# Mutations in a nanobody modelled against IscA

The target is the Fe-S cluster assembly iron-binding protein IscA from Acidaminobacter.

Target sequence: MLRVETNPETLVEIAKVVEAQEGPKNVRIFVAGYACSGPSLGLALDDVKEADFSHKQGEINFVMDKELFENLGDIKVEFVGNGYLVQPVEQAEGGCGSCSGCGH

Starting nanobody, numbered sequentially rather than by an antibody scheme: QVQLQESGGGLVQPGGSLRLSCAASGSLGGFFSLGWYRQAPGKQREQVATIFSGILVYYADSVKGRFTISRDNAKNTVYLQMNSLKPEDTAVYYCNAEEREGNRKIADSWGQGTQVTVSS

Here is the predicted structure of the unmutated complex.
Amino acid sequence: MLRVETNPETLVEIAKVVEAQEGPKNVRIFVAGYACSGPSLGLALDDVKEADFSHKQGEINFVMDKELFENLGDIKVEFVGNGYLVQPVEQAEGGCGSCSGCGH
Amino acid sequence: QVQLQESGGGLVQPGGSLRLSCAASGSLGGFFSLGWYRQAPGKQREQVATIFSGILVYYADSVKGRFTISRDNAKNTVYLQMNSLKPEDTAVYYCNAEEREGNRKIADSWGQGTQVTVSS
């Protein structure tokens, strides 16, 4: 059900963090904030909860709240050198030109 | 090696809030991890919250939902917002930055600590 679009380079970078940290090894996709173009997503190390969908890709188990997934759909996760790009796959066209009113 | 200076600690009543700041002497970019640890009297130092590789976060179970770690790259500052404070949160809080090359830790920087006291 949960699908995460990612690539081998990104999985390697996530694995470095998972291996360095004792404790939960699942990677939660969560809402870190809101931007004009929609929610701003982040990644966290966490336990699997009953309200989650899970998707294992290589050695990495991605988790996401079921209701959040139903609202956002598939998620793209890419390491971009200085961090991770985490966004709904369907966000691409809406994000670039329309943010003039977001302040209030 | 980066220098780290904590601030924002103090005395607060249970249920109160504090925001800790950690000012760095240089850019926050490129660190493997930036985070907060704490040590109560007579206890081992424990990890509280850490940002890995820019946005991947970890929170200790004891602080989930109450504490939020963040950073401001323009100000070279890491923050810990602490809400709903409890007496068991009383400790010296330390800021930490770690650099790695591959799997090898190459630098490990700590601040001097800031005291947080939650009255019982």

All structures and changes in binding described here are computed, and none is measured.

## Candidate 1: glycine in place of Val57

The binder's Val57, in CDR2, rests against target Phe30 and Ala44, and its backbone forms hydrogen bonds with the target strand at Leu43 and Leu45. In the glycine variant, the predicted bond with the target is weaker than in the baseline, here the starting design.

No reliable pose emerges. Glycine removes the side chain and frees the backbone, which probably makes the strand pairing harder to hold. Valine stays.

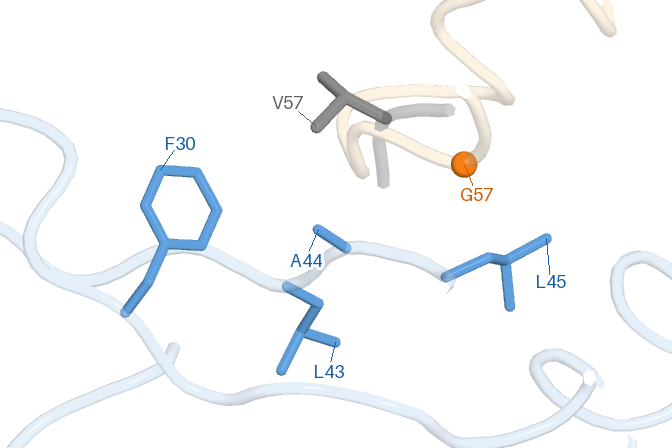
Glycine in place of Val57, laid onto the earlier design's pose beside target Phe30, Leu43, Ala44 and Leu45, with the old side chain gray, the new one orange and target residues blue. Here and below, any dashes link polar atoms that lie close in one sampled model; the description keeps to bonds found in a majority of the models.

## Candidate 2: tryptophan in place of Phe32

In CDR1, Phe32 lies against the target helix at Lys16, Val17 and Ala20. With tryptophan there, predicted affinity is essentially maintained.

The larger ring keeps Val17 and Ala20 but loses Lys16. Extra aromatic surface apparently adds little here, and the mutation is not adopted.

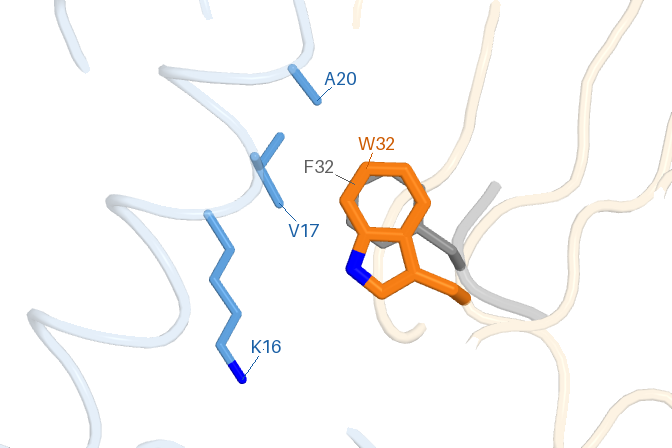
Tryptophan in place of Phe32, with target Lys16, Val17 and Ala20.

## Candidate 3: leucine in place of Val57

This mutation lengthens the binder side chain that meets target Phe30 and Ala44 at the strand pairing. What it does, in the model, is reduce binding.

The complex has no dependable pose. Leucine is hydrophobic but lacks valine's branch at the beta carbon, a feature that favors an extended backbone and may matter here. The baseline is unchanged.

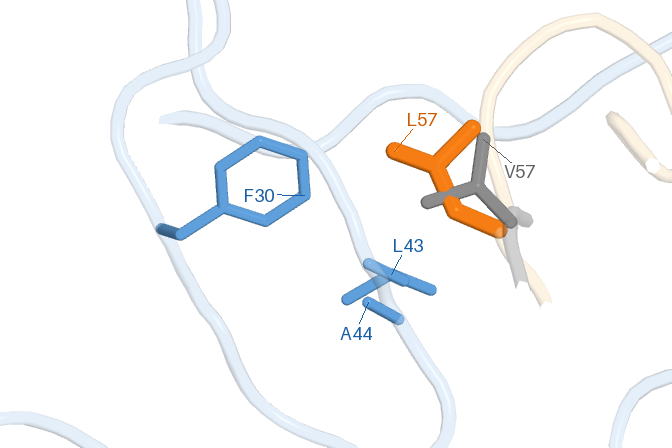
Leucine in place of Val57, with target Phe30, Leu43 and Ala44.

## Candidate 4: methionine in place of Leu56

Leu56 of CDR2 sits between the target's helix and strand, touching Val17, Leu43, Ala44 and Leu45. Against this target, the methionine variant is predicted to be about as good a binder as the baseline.

Methionine reaches Ile14 and Tyr84 and gives up Ala44. Its flexibility may offset the added reach into this hydrophobic patch. It is not carried forward.

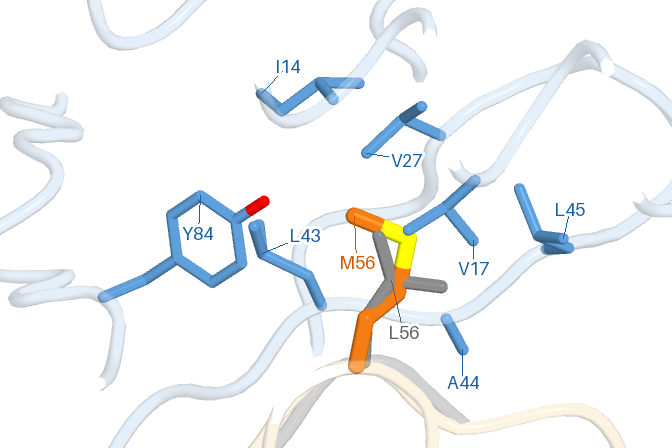
Methionine in place of Leu56, with target residues including Ile14, Val17, Leu43, Leu45 and Tyr84.

## Candidate 5: isoleucine in place of Leu56

Here an isomer replaces the binder leucine that contacts target Val17, Leu43, Ala44 and Leu45. It seems from the prediction that isoleucine, placed in the baseline, is favorable to binding.

Ile56 trades Ala44 for Tyr84 and keeps the other partners. Methionine also reaches Tyr84 without benefit, so that contact alone is an unlikely explanation. Beta branching may steady the backbone next to the strand pairing. This candidate becomes the baseline.

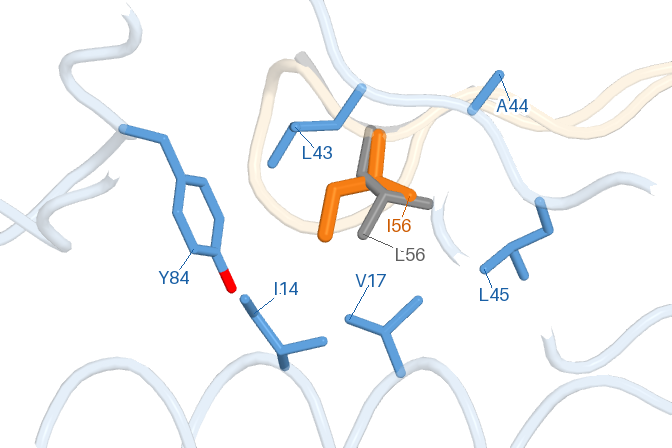
Isoleucine in place of Leu56, with target Ile14, Val17, Leu43, Ala44, Leu45 and Tyr84.

## Candidate 6: arginine in place of Ser53, phenylalanine in place of Val57

Ser53 of CDR2 only grazes target Val17, Asn82, Gly83 and Tyr84, while Val57 pairs with the strand and contacts Phe30 and Ala44. The likely effect of the two mutations, as computed, is that binding gets weaker.

Arg53 forms a salt bridge with target Glu13, and Phe57 keeps all of valine's contacts. These interactions do not explain the decline, which cannot be assigned to either mutation. Both are dropped.

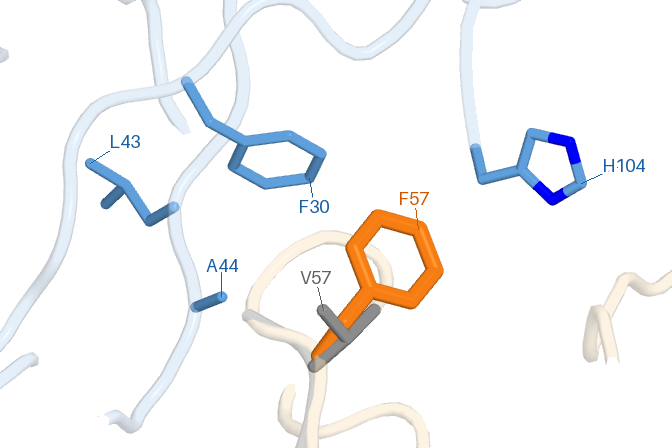
Phenylalanine in place of Val57, with target Phe30, Leu43, Ala44 and His104.

## Candidate 7: serine in place of Gly30, tyrosine in place of Phe52

The binder's Gly30, in CDR1, has no stable partner, and Phe52 in CDR2 leans on target Val17 and Gln21. In the double variant, the modelled bond with the target is stronger than in the baseline.

Tyr52 retains both contacts, adds Leu45 and forms a hydrogen bond with Gln21. Ser30 makes no lasting contact. The new hydroxyl plausibly suits a site where a polar amide borders hydrophobic residues, although the mutations are not tested separately. Both enter the baseline.

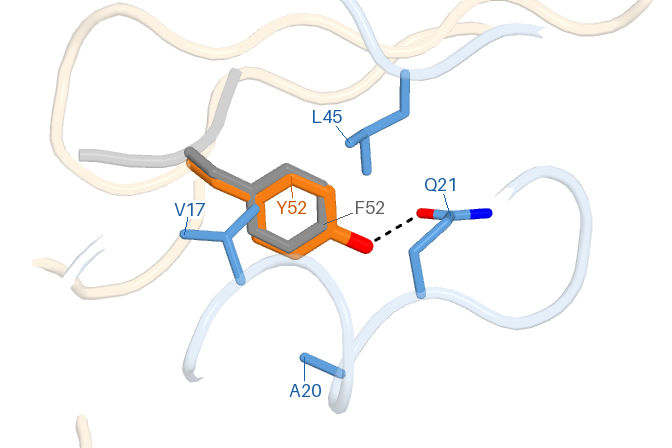
Tyrosine in place of Phe52, with target Val17, Ala20, Gln21 and Leu45.

## Candidate 8: leucine in place of Tyr52, aspartate in place of Ile56

The binder's Tyr52 contacts target Val17, Gln21 and Leu45, with a hydrogen bond to Gln21, and Ile56 contacts Val17, Leu43, Leu45 and Tyr84. With both replaced, predicted affinity is greatly worsened.

The model finds no trustworthy pose. Aspartate would put a charge into a hydrophobic patch, and leucine cannot make tyrosine's hydrogen bond. Either or both may be responsible, and neither is kept.

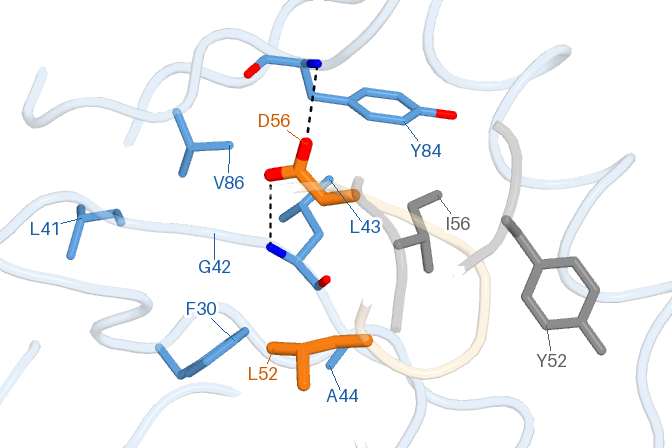
Aspartate in place of Ile56 and leucine in place of Tyr52, with target residues including Phe30, Leu43, Ala44 and Tyr84.

## Candidate 9: leucine in place of both Ile56 and Val57

These neighboring binder residues together cover target Val17, Phe30, Tyr84 and the strand from Leu43 to Leu45. What the pair of leucines does is sharply reduce predicted binding.

Again the pose is unresolved. Leucine already fares worse at each position individually, and losing two consecutive beta-branched residues may compound the cost. The baseline stands.

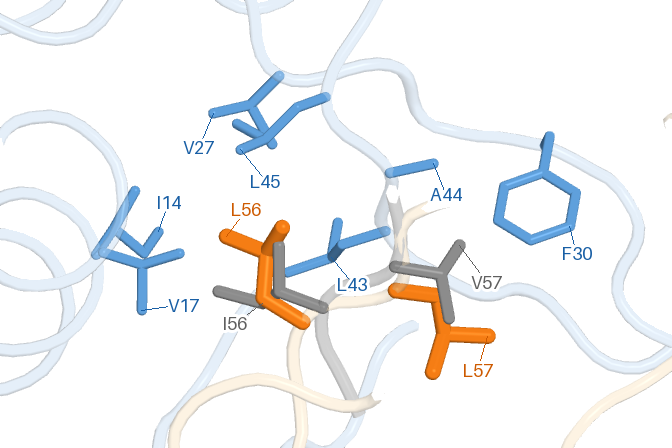
Leucine in place of Ile56 and Val57, with target residues including Val17, Phe30, Leu43, Ala44 and Leu45.

## Candidate 10: serine in place of Ala107

Ala107 lies in CDR3 and has no persistent contact with the target. The serine variant is expected to be about as good a binder as the baseline.

Ser107 likewise finds no partner, so its hydroxyl presumably has nothing to offer the interface. Alanine is retained.

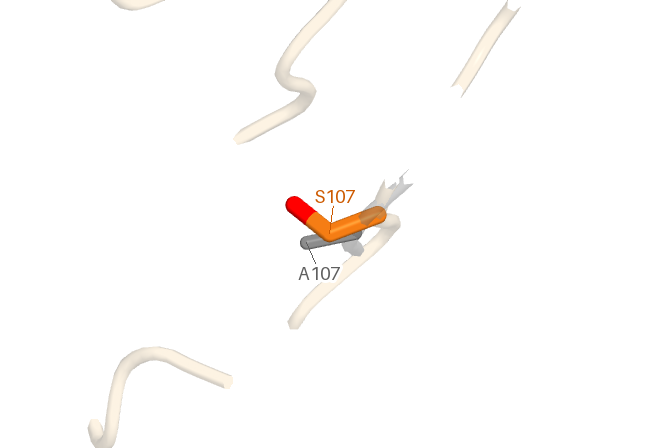
Serine in place of Ala107, with no target residue close enough to be drawn.

## Candidate 11: leucine in place of Tyr52, arginine in place of Ser53

The binder's Tyr52 hydrogen-bonds to target Gln21 and also touches Val17 and Leu45, while Ser53 brushes Val17, Gly83 and Tyr84. This combination, placed in the baseline, seems strongly unfavorable to modelled binding.

Leu52 keeps Val17 and Gln21 but loses Leu45 and the hydrogen bond. Arg53 bridges to target Glu13 and contacts Val17, and Ile56 gains Ala44. An exposed salt bridge may be poor compensation for the tyrosine, and arginine may carry its own cost. Both mutations are discarded.

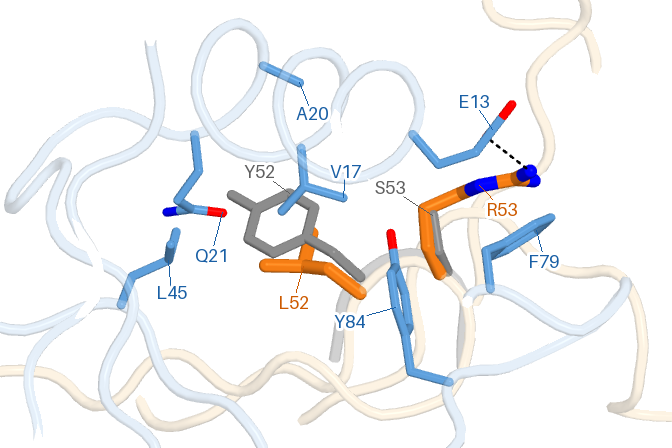
Leucine in place of Tyr52 and arginine in place of Ser53, with target residues including Glu13, Val17, Gln21 and Leu45.

## Candidate 12: phenylalanine in place of Val57

This time the only mutation is at the binder valine that touches target Phe30 and Ala44. Its likely effect, by prediction, is that binding gets much weaker.

Phe57 preserves the backbone hydrogen bonds and the Ala44 contact but loses Phe30. The ring may be awkward to accommodate with CDR2 in its present form, though the contacts hardly account for so large a drop. Valine remains.

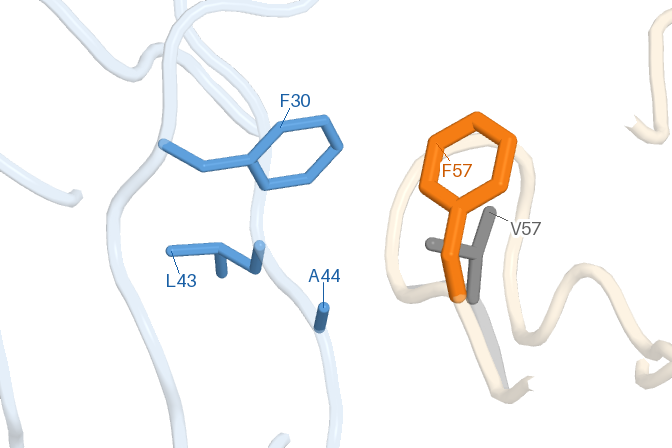
Phenylalanine in place of Val57, with target Phe30, Leu43 and Ala44.

## Candidate 13: glycine in place of Ile55

Ile55 of CDR2 rests on target Tyr84. In the glycine variant, the computed bond with the target is stronger than in the baseline.

Gly55 only skims target Leu43. Elsewhere in the binder, Ile56 gains Ala44, Tyr52 loses Leu45, and Asp61 comes near the like-charged target Asp46. These shifts do not clearly explain the gain. Glycine may let the CDR2 turn relax and seat its neighbors better. This candidate is the new baseline.

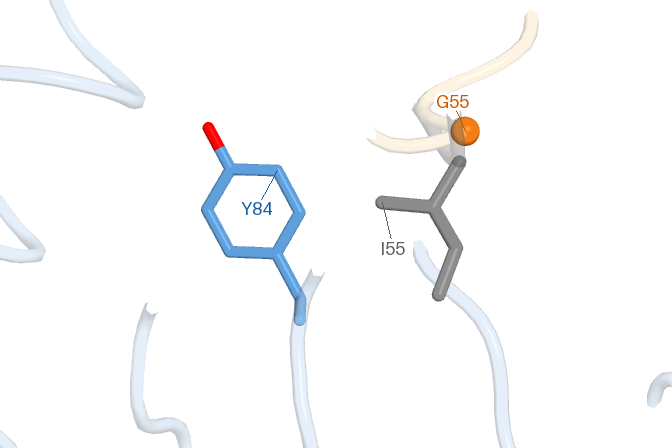
Glycine in place of Ile55, with target Tyr84.

## Candidate 14: phenylalanine in place of Val57, serine in place of Ala107

The binder's Val57 still contacts target Phe30 and Ala44, and Ala107 has no regular partner. With both mutations, predicted affinity is roughly maintained.

Phe57 keeps the strand pairing and Ala44 but not Phe30, Ser107 stays out of contact, and Tyr52 regains target Leu45. Since losing Phe30 carries no evident penalty here, it is unlikely to explain candidate 12 by itself. Neither mutation is adopted.

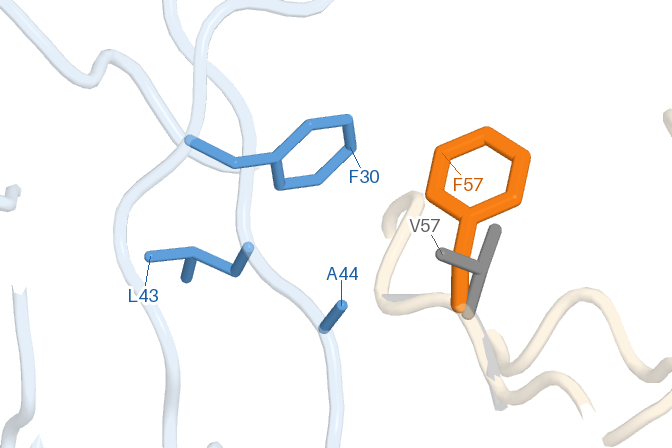
Phenylalanine in place of Val57, with target Phe30, Leu43 and Ala44.

## Candidate 15: phenylalanine in place of Val57

The binder valine facing target Phe30 and Ala44 is replaced alone, now in the baseline containing Gly55. What the mutation does in this setting is leave predicted binding about as it was.

Phe57 keeps all of valine's contacts, and the binder's Gly54 gains a backbone hydrogen bond with target Tyr84. This candidate differs from candidate 12 only at position 55, suggesting that glycine gives the loop freedom to accommodate the ring. With no gain, the baseline keeps valine.

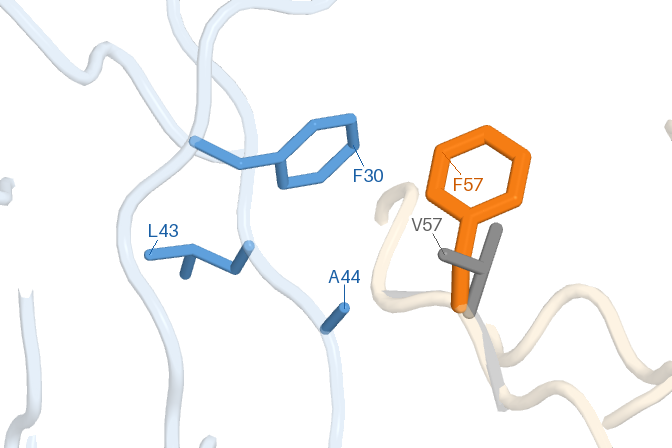
Phenylalanine in place of Val57, shown beside target Phe30, Leu43 and Ala44.

## Candidate 16: leucine in place of Tyr52, methionine in place of Arg100

The binder's Tyr52 now touches target Val17 and hydrogen-bonds to Gln21, while Arg100 in CDR3 just reaches Ala20. Against this target, the double variant is predicted to be a worse binder than the baseline.

Leu52 contacts Val17, Gln21 and Leu45 without a hydrogen bond, and the binder's Tyr58 loses Gln21. Met100 is as marginal as arginine. The weakened hold on Gln21 is a plausible cause, although leucine at 52 is never tested alone. Neither mutation is kept.

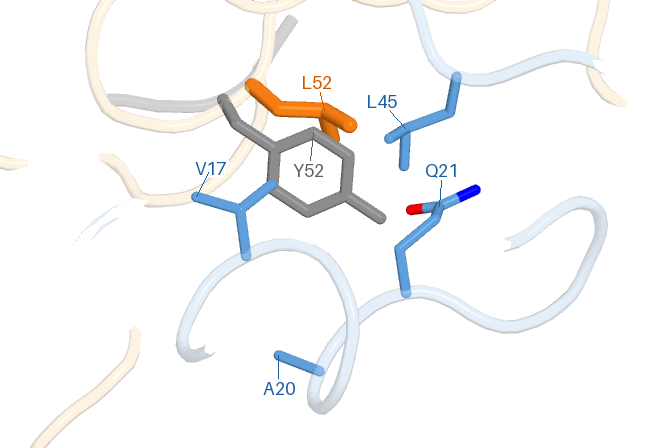
Leucine in place of Tyr52, with target Val17, Ala20, Gln21 and Leu45.

## Candidate 17: methionine in place of Phe32, alanine in place of Val57

In the baseline, the binder's Phe32 touches target Ala20, and Val57 touches Phe30 and Ala44. The two mutations together appear highly unfavorable to computed binding.

Met32 has no consistent contact, and Ala57 keeps only the backbone hydrogen bonds. Hydrophobic contact is lost at two sites, which probably explains the decline, though their shares are unknown. The baseline is unchanged.

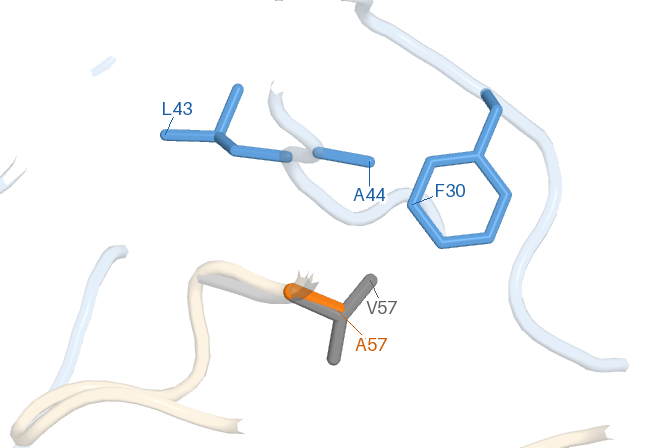
Alanine in place of Val57, with target Phe30, Leu43 and Ala44.

## The final design

Candidate 13 is the best overall, carrying serine in place of Gly30, tyrosine in place of Phe52, glycine in place of Ile55 and isoleucine in place of Leu56. It is predicted to bind far better than the starting design, and its interface is modelled with confidence.

Final sequence: QVQLQESGGGLVQPGGSLRLSCAASGSLGSFFSLGWYRQAPGKQREQVATIYSGGIVYYADSVKGRFTISRDNAKNTVYLQMNSLKPEDTAVYYCNAEEREGNRKIADSWGQGTQVTVSS

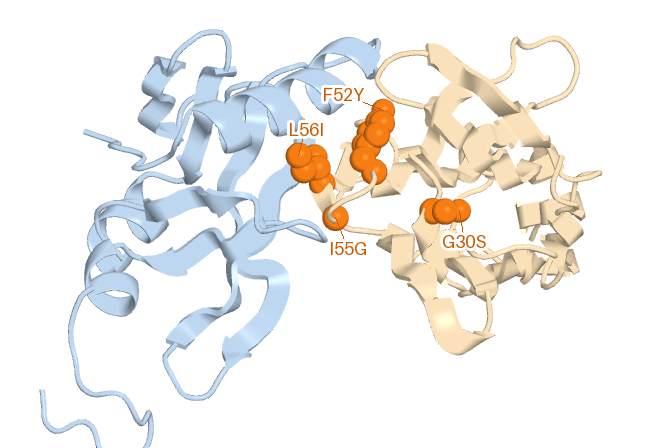
The whole final complex, with the target pale blue, the binder pale orange and the side chains that differ from the start as orange spheres.

## What the predictions favor against IscA

The predictions favor an interface built on CDR2. Binder position 57 pairs its backbone with target Leu43 and Leu45 and needs a side chain to cover Ala44 and, usually, Phe30. Valine is the dependable choice, with phenylalanine tolerated only alongside Gly55. Position 56 favors isoleucine, hydrophobic and beta-branched, against target Val17, Leu43, Ala44, Leu45 and Tyr84. Position 55 does better as glycine than as isoleucine.

Along the target helix, the models favor tyrosine at binder position 52, which can both cover Val17 and hydrogen-bond to Gln21, and an aromatic ring at 32 against Ala20. The binder's Gln47 and Tyr58 also engage Gln21, and Tyr58 touches Pro24. At the edge, binder Lys64 forms a salt bridge with target Asp46 but lies near Lys49, and binder Asp61 lies near target Asp46 and Asp47. No candidate tests whether relieving these like charges helps.

The predictions argue against glycine or leucine at binder position 57. Leucine at 52, arginine at 53, aspartate at 56, alanine at 57, and methionine at 32 or 100 appear only in unfavorable pairs, so the case against each is less certain. A new salt bridge or extra contacts do not by themselves mean stronger predicted binding.